Designing a nanobody against tiger snake acidic phospholipase A2

A tryptophan on a short helix marks one edge of this site on acidic phospholipase A2 from Notechis scutatus scutatus. From there the site runs across the N-terminal helix to a strand and neighbouring loops. All structures and binding effects described here are computed, not measured.

Target sequence: NVAQFDNMIECANYGSRPSWHYMEYGCYCGKEGSGTPVDELDRCCKAHDDCYTEAEKRRCHPKFSAYSWKCGSDGPTCDPETGCKRTVCDCDATAAKCFAKAPFNQANWNIDTETHCQ

Starting nanobody: EVQLVESGGGVVQPGGSLRLSCAASGFTFSEYPMYWYRQAAGIERELIAYIYPSGRGTYVDSVKGRFTISRDNSENTMYLQMNSLRAEDTGLYYCARIQGPGGVYSGGLEDLAHWGQGTLVTVSS

Here is the predicted structure of the unmutated complex.
């Protein structure tokens, strides 16, 4: 669920950036998105949104369903589970690692999506 | 030390309303997203709503339109306004904050968050 994803984000970046910084970024981060992603971080967010969309087609509930994971020395790791729990966990762990590698550009935070995300 | 204290639970008839509060201390409340969970008898705790530092809230489908999450950062308090209550809303309601940096997660709910003690809501016919 979203609380677990927020913990994963901070696990992957070793606490260097709070998870809520990713909530109003670019065209896709923390929001339903459209248009061309504005940078590498926004591409991470679009991929995560797409992963959630695929999970929802399988009748999973990615924002509210709980899964099992651990914070290891190399970042978040999903426990061996099946079905929706593993699928959603993989979406979140992949995104958290993607966020940790991508540059955060303050200019892309809280952009006007009506003018920039067409 | 992070402390979260829920209050405002009680017994209410179907269709009634309650307002829950979560008083927070021991951290900079305004910097954290906050979460409401509920636990019915025999069921694991389930996330039902969460709210970002900005005040933007999100809800599970079963409570959309009936519940409103809010926060007052100056009072370090989160709220859950519950309207049009139903029997299936009966349960123990918890507020939560994520573990934060340096947390060790073993995959259980107890490792997910700092938890309050819960406040009981009973919707009885």
């Amino acid at each position: 669920n979203v609380a677990q994803f927020d913990n994963m984000i901070e696990c992957a970046n070793y606490g260097s950036r709070p998870s809520w910084h990713y909530m109003e970024y670019g065209c896709y981060c923390g929001k339903e998105g459209s248009g061309t992603p504005v940078d590498e971080l926004d591409r991470c967010c679009k991929a995560h949104d797409d992963c959630y969309t695929e999970a929802e087609k399988r009748r999973c509930h990615p924002k509210f369903s709980a899964y099992s994971w651990k914070c290891g020395s190399d970042g978040p790791t999903c426990d061996p589970e099946t079905g929706c729990k593993r699928t959603v966990c993989d979406c979140d762990a992949t995104a958290a690692k993607c966020f940790a590698k991508a540059p955060f550009n303050q200019a892309n935070w809280n952009i006007d999506t009506e003018t920039h995300c067409q | 030390e992070v402390q979260l204290v829920e209050s405002g639970g009680g017994v209410v008839q179907p269709g009634g309303s309650l307002r829950l509060s979560c008083a927070a201390s021991g951290f900079t409340f305004s910097e954290y997203p906050m979460y409401w969970y509920r636990q019915a008898a025999g069921i694991e705790r389930e996330l039902i709503a969460y709210i970002y530092p900005s005040g933007r809230g999100t809800y599970v489908d079963s409570v959309k339109g009936r519940f409103t999450i809010s926060r007052d950062n100056s009072e370090n308090t989160m709220y859950l306004q519950m309207n049009s209550l139903r029997a299936e809303d009966t349960g123990l309601y918890y507020c939560a904050r994520i573990q934060g940096p340096g947390g060790v997660y073993s995959g259980g709910l107890e490792d997910l968050a700092h938890w309050g003690q819960g406040t009981l809501v009973t919707v009885s016919s």

Numbering is sequential along each chain, not by an antibody scheme. At the start, binder Tyr35, Ile98, Gln99 and Leu112 meet the target's N-terminal helix around Asp6 and Asn7, while binder Leu47, Tyr50, Thr58 and Val60 surround target Phe64. Each mutant is made from the running best, initially this design, and compared with it.

I98Y, in CDR3, leaves predicted binding unchanged and is not kept. The isoleucine rests against target Asp6 and Asn7. Tyrosine gives up Asn7 and hydrogen bonds to the backbone of target Ser19 and Trp20, while binder Arg56 loses its salt bridge, so gains and losses may cancel.

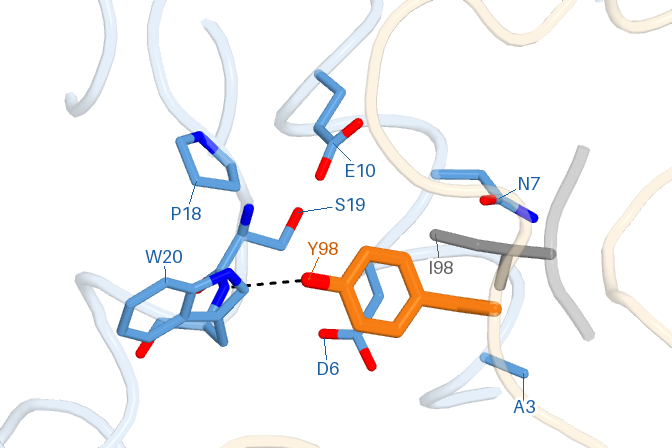
I98Y near target Asp6, Asn7, Ser19 and Trp20, with the old side chain gray, the new one orange and target residues blue. Only one of the repeated predictions is pictured each time, with dashes for its possible hydrogen bonds; the discussion ignores those that don't recur across predictions.

E31V/Y50F/Y52F underperforms in silico and is dropped. In CDR1, Val31 exchanges a backbone hydrogen bond to target Trp20 for packing. The CDR2 rings keep their partners and add target Lys63 and Gly30, but binder Leu112 lets go of target Gln4 and Asn7. The added nonpolar contact may not repay those losses.

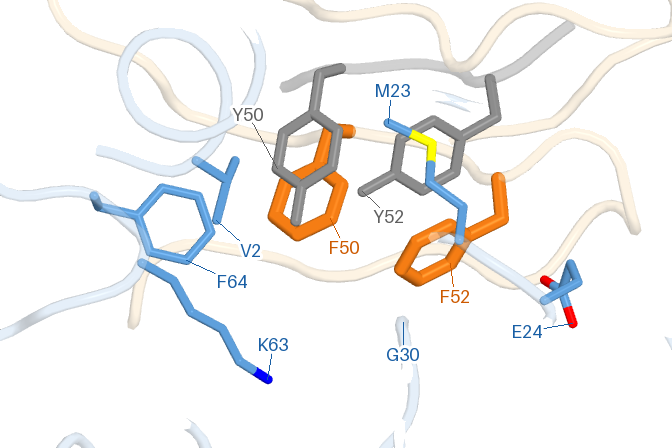
Y50F/Y52F near target Val2, Met23, Gly30, Lys63 and Phe64.

P33K/S106D/G108S is expected to reduce affinity and is set aside. Lys33 in CDR1 forms a salt bridge with target Asp6, which proline only grazed, while the mutated CDR3 residues make little contact. The nanobody shifts, separating its Leu47 from target Asn1 and its Tyr50 from target Phe64. Accommodating the lysine may cost more than the charge pair returns.

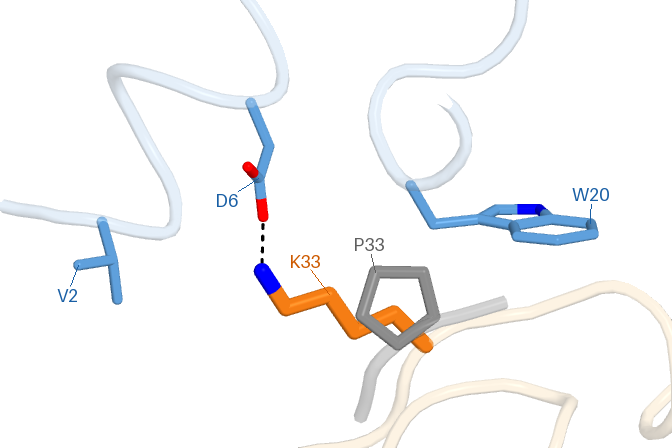
P33K near target Val2, Asp6 and Trp20.

With R56G, in CDR2, predicted binding is improved, and this becomes the running best. Arginine pairs with target Glu24 and hydrogen bonds to the backbone of target Met23 and Gly30, whereas glycine has no lasting partner. The contacts do not explain the gain.

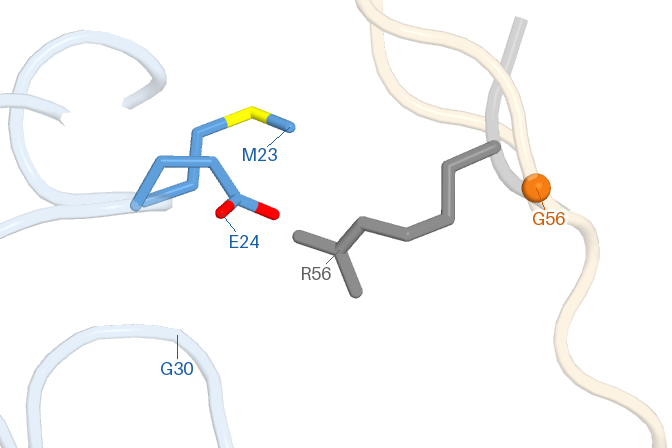
R56G near target Met23, Glu24 and Gly30.

Y52L/Y105F/G108R makes predicted binding far weaker and is discarded. Beforehand, binder Tyr52 contacts target Asp6, Trp20 and Met23, binder Tyr105 lies against target Asn7, Cys11, Trp69 and Cys71, and binder Gly108 has no stable partner. The mutant cannot be placed reliably on the target, so there are no new contacts to interpret.

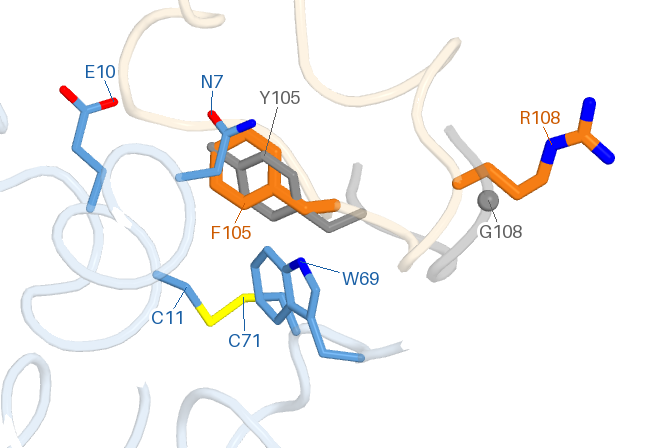
Y105F/G108R with target Asn7, Cys11, Trp69 and Cys71.

G56R/P101Y/S106D outperforms the running best in silico and replaces it. Where proline skims target Glu10 and Gly15, Tyr101 in CDR3 covers both along with Cys11, Tyr14 and Cys71, and its backbone hydrogen bonds to Glu10. Binder Asp106 settles against target Lys70, and the restored Arg56 regains target Glu24 and Gly30. The broad aromatic contact is a plausible source of the gain, though no mutation is isolated.

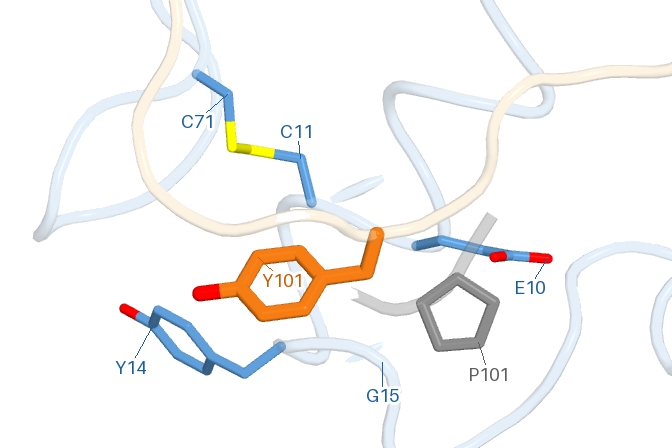
P101Y near target Glu10, Cys11, Tyr14, Gly15 and Cys71.

Y35V, in CDR1, is expected to hurt, so tyrosine stays. Its ring lies on target Ala3 and its hydroxyl bonds to target Asp6, while the short, nonpolar valine scarcely reaches Ala3. Binder Tyr50 picks up a hydrogen bond to Asp6, apparently without making up the loss.

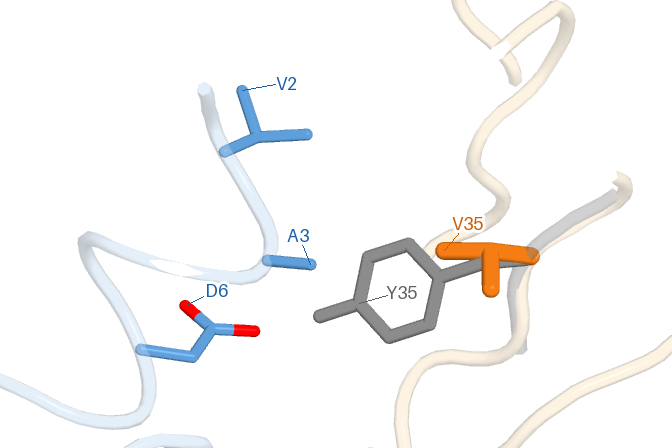
Y35V near target Val2, Ala3 and Asp6.

For E31H/V104D/L112I, predicted binding is greatly reduced, and the running best stands. His31 stays on target Trp20 and adds a backbone hydrogen bond. In CDR3, however, Asp104 loses valine's hold on target Gly72 and Ser73, and Ile112 loses leucine's on target Gln4, Asn7 and Trp69. Loosening both parts of the loop together may explain the drop.

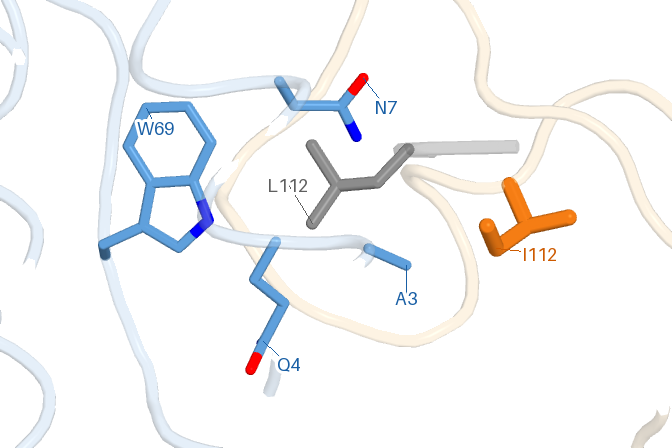
L112I near target Ala3, Gln4, Asn7 and Trp69.

Y52G/Y105F performs about as well as the running best in silico and is not adopted. Phe105 preserves tyrosine's packing against target Trp69 and Cys71 and its backbone bond to Cys71, so the hydroxyl seems dispensable here. Gly52 largely releases target Met23, but binder Pro53 takes up that contact, perhaps in compensation. This tolerance casts suspicion on Arg108 or Leu52 in Y52L/Y105F/G108R, although the background differs.

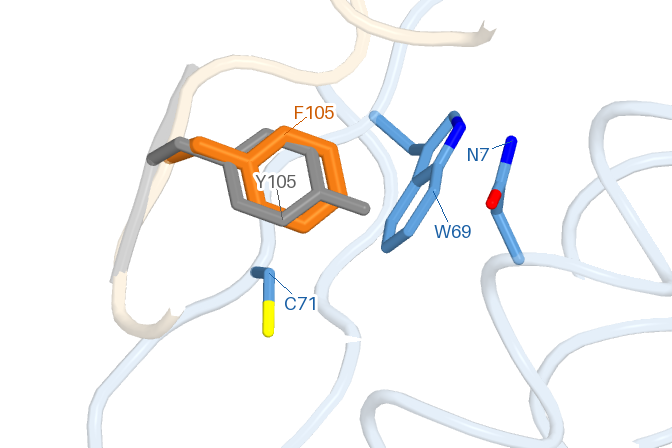
Y105F near target Asn7, Trp69 and Cys71.

Q99S/Y101F/G107Q, all in CDR3, gives weaker predicted binding and is not kept. Phe101 covers the same patch as tyrosine, but backbone hydrogen bonds disappear from binder position 99 to target Asn7, from 101 to Glu10 and from 107 to Trp69. The loop's shape may be disturbed, possibly because glycine allows a conformation that glutamine resists.

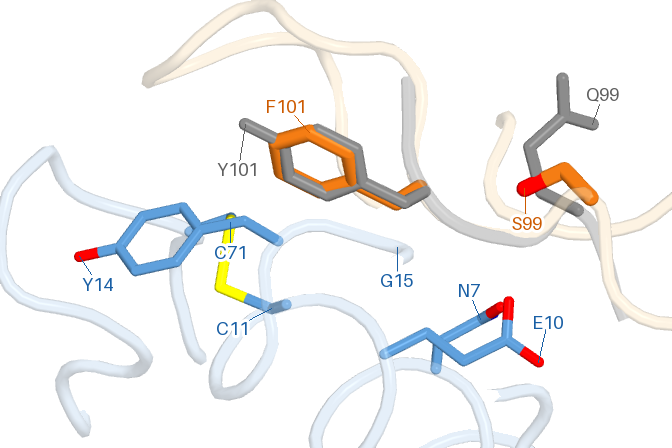
Q99S/Y101F near target Asn7, Glu10, Cys11 and Tyr14.

P33L/V104D/A113L is expected to enhance affinity and becomes the running best. Leu33 keeps proline's contact with target Met23, Asp104 retains target Gly72 but not Ser73, and Leu113 in CDR3 brushes target Ala3, where alanine had no stable contact. Binder Tyr35 also gains packing against target Val2 and Asp6. The leucines may improve the fit around the helix, but the credit cannot be divided.

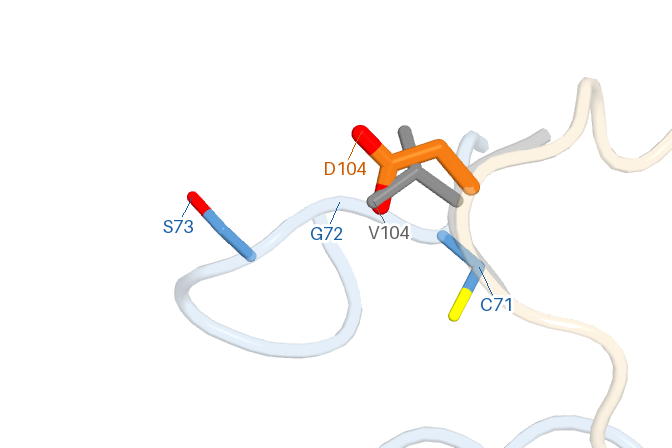
V104D near target Cys71, Gly72 and Ser73.

With L112I alone, predicted binding is essentially unchanged, and leucine stays. Isoleucine remains against target Asn7 but loses the backbone bond to it, and trades target Trp69 for Gln4. Binder Tyr105 gains a hydrogen bond to Asn7, which may even the balance.

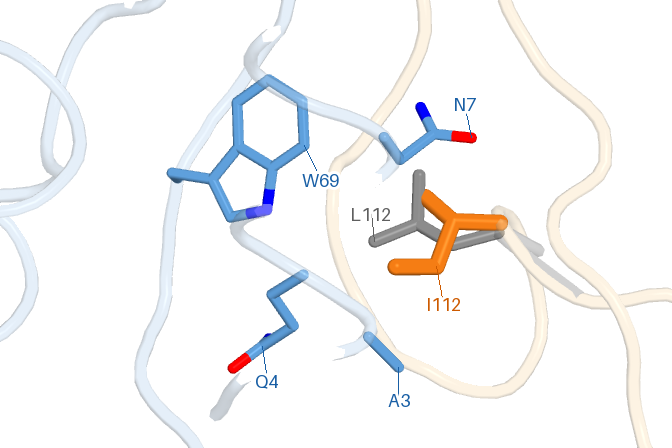
L112I beside target Ala3, Gln4, Asn7 and Trp69.

E31Y/R56Q/Y105E underperforms in silico and is dropped. Tyr31 lies on target Trp20 as glutamate did, but Gln56 releases target Glu24 and Gly30, and Glu105 releases target Trp69 and Cys71. Since glycine was acceptable at 56 and phenylalanine at 105, the likeliest cause is replacing an aromatic ring with a charge beside that nonpolar patch.

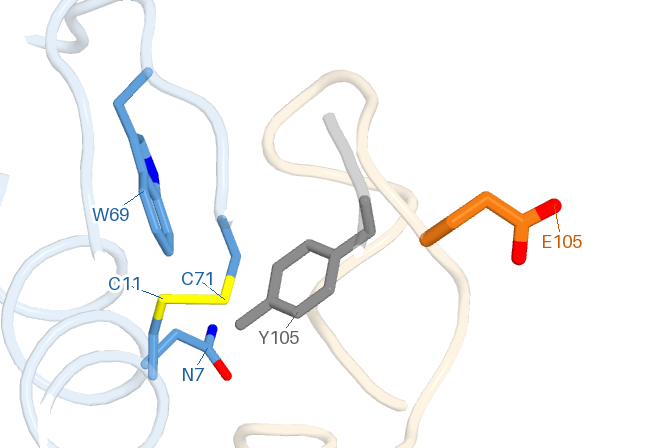
Y105E near target Asn7, Cys11, Trp69 and Cys71.

With E31H/L112I, predicted binding is stronger, and both mutations are carried forward. His31 keeps glutamate's contact with target Trp20, now joined by binder Tyr32. Ile112 again trades target Trp69 for Gln4, this time keeping the backbone bond to Asn7. Because L112I alone is neutral, histidine appears to make the difference, by itself or with the isoleucine, perhaps because its ring suits the tryptophan.

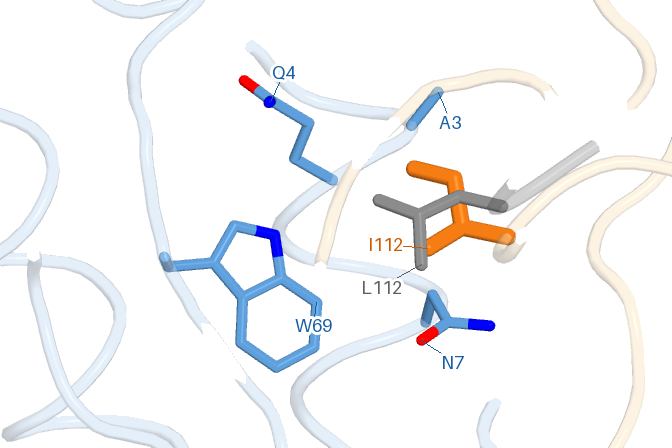
L112I with target Ala3, Gln4, Asn7 and Trp69.

L33Q/L113I is expected to hurt severely and is discarded. Gln33 abandons leucine's packing against target Met23 for a hydrogen bond to target Asp6, and Ile113 draws back from target Ala3. Binder Tyr32, Tyr35 and Ile98 also lose packing, against target Trp20, Asp6 and Asn7 respectively. As with Lys33, a polar group reaching for Asp6 may unsettle its neighbours, though neither is tested alone.

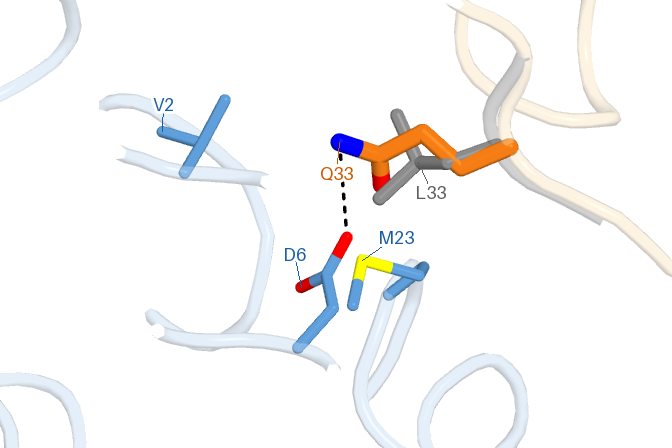
L33Q near target Val2, Asp6 and Met23.

G108S/D111E makes no appreciable difference to predicted binding and is not kept. Neither CDR3 position engages the target consistently before or after, which probably explains why these modest changes are tolerated.

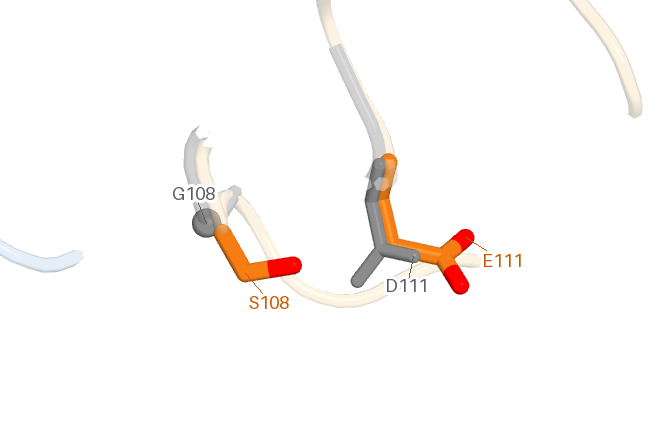
G108S/D111E, with no target residue close enough to be drawn.

The best design overall carries E31H/P33L/P101Y/V104D/S106D/L112I/A113L, and its predicted binding is far stronger than that of the start, with a confidently modelled interface.

Final nanobody: EVQLVESGGGVVQPGGSLRLSCAASGFTFSHYLMYWYRQAAGIERELIAYIYPSGRGTYVDSVKGRFTISRDNSENTMYLQMNSLRAEDTGLYYCARIQGYGGDYDGGLEDILHWGQGTLVTVSS

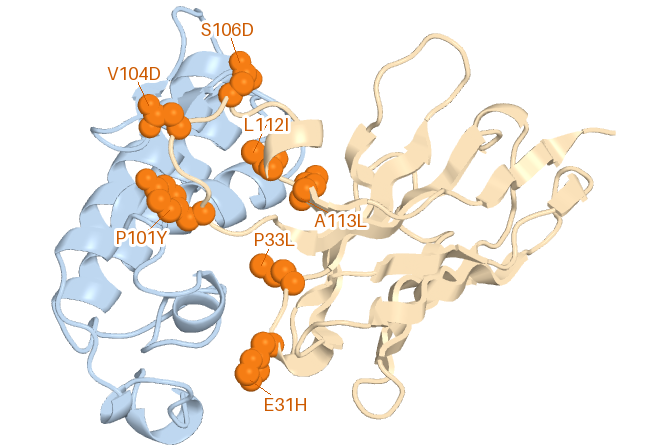
The whole final complex, with the target pale blue, the binder pale orange and side chains that differ from the start as orange spheres.

The predictions favor a binder that holds the target's N-terminal helix and the adjacent strand together. Tyrosine at binder position 35, reaching target Ala3 and Asp6, has the most direct support. Aromatic rings appear to suit binder position 101, over target Cys11 and Tyr14, and 105, against target Trp69 and Cys71. CDR3 also contributes backbone hydrogen bonds, from Gln99 and Ile112 to target Asn7 and from Tyr105 and Gly107 to the strand. Around this core, the favored binder residues are histidine at 31 against target Trp20, leucines at 33 and 113 against target Met23 and Ala3, and leucine or isoleucine at 112. The framework contacts with target Phe64 persist but are untested, while the side chains at binder positions 52 and 56 seem less essential than their contacts suggest.

The predictions argue against shortening binder Tyr35 and, less directly, against polar residues at 33, a negative charge at 105, replacing Gly107 or placing arginine at 108. These preferences depend on context: E31H/V104D/L112I sharply reduces predicted binding in one background, yet belongs to the best design once leucines occupy 33 and 113, so that nonpolar pair is worth preserving.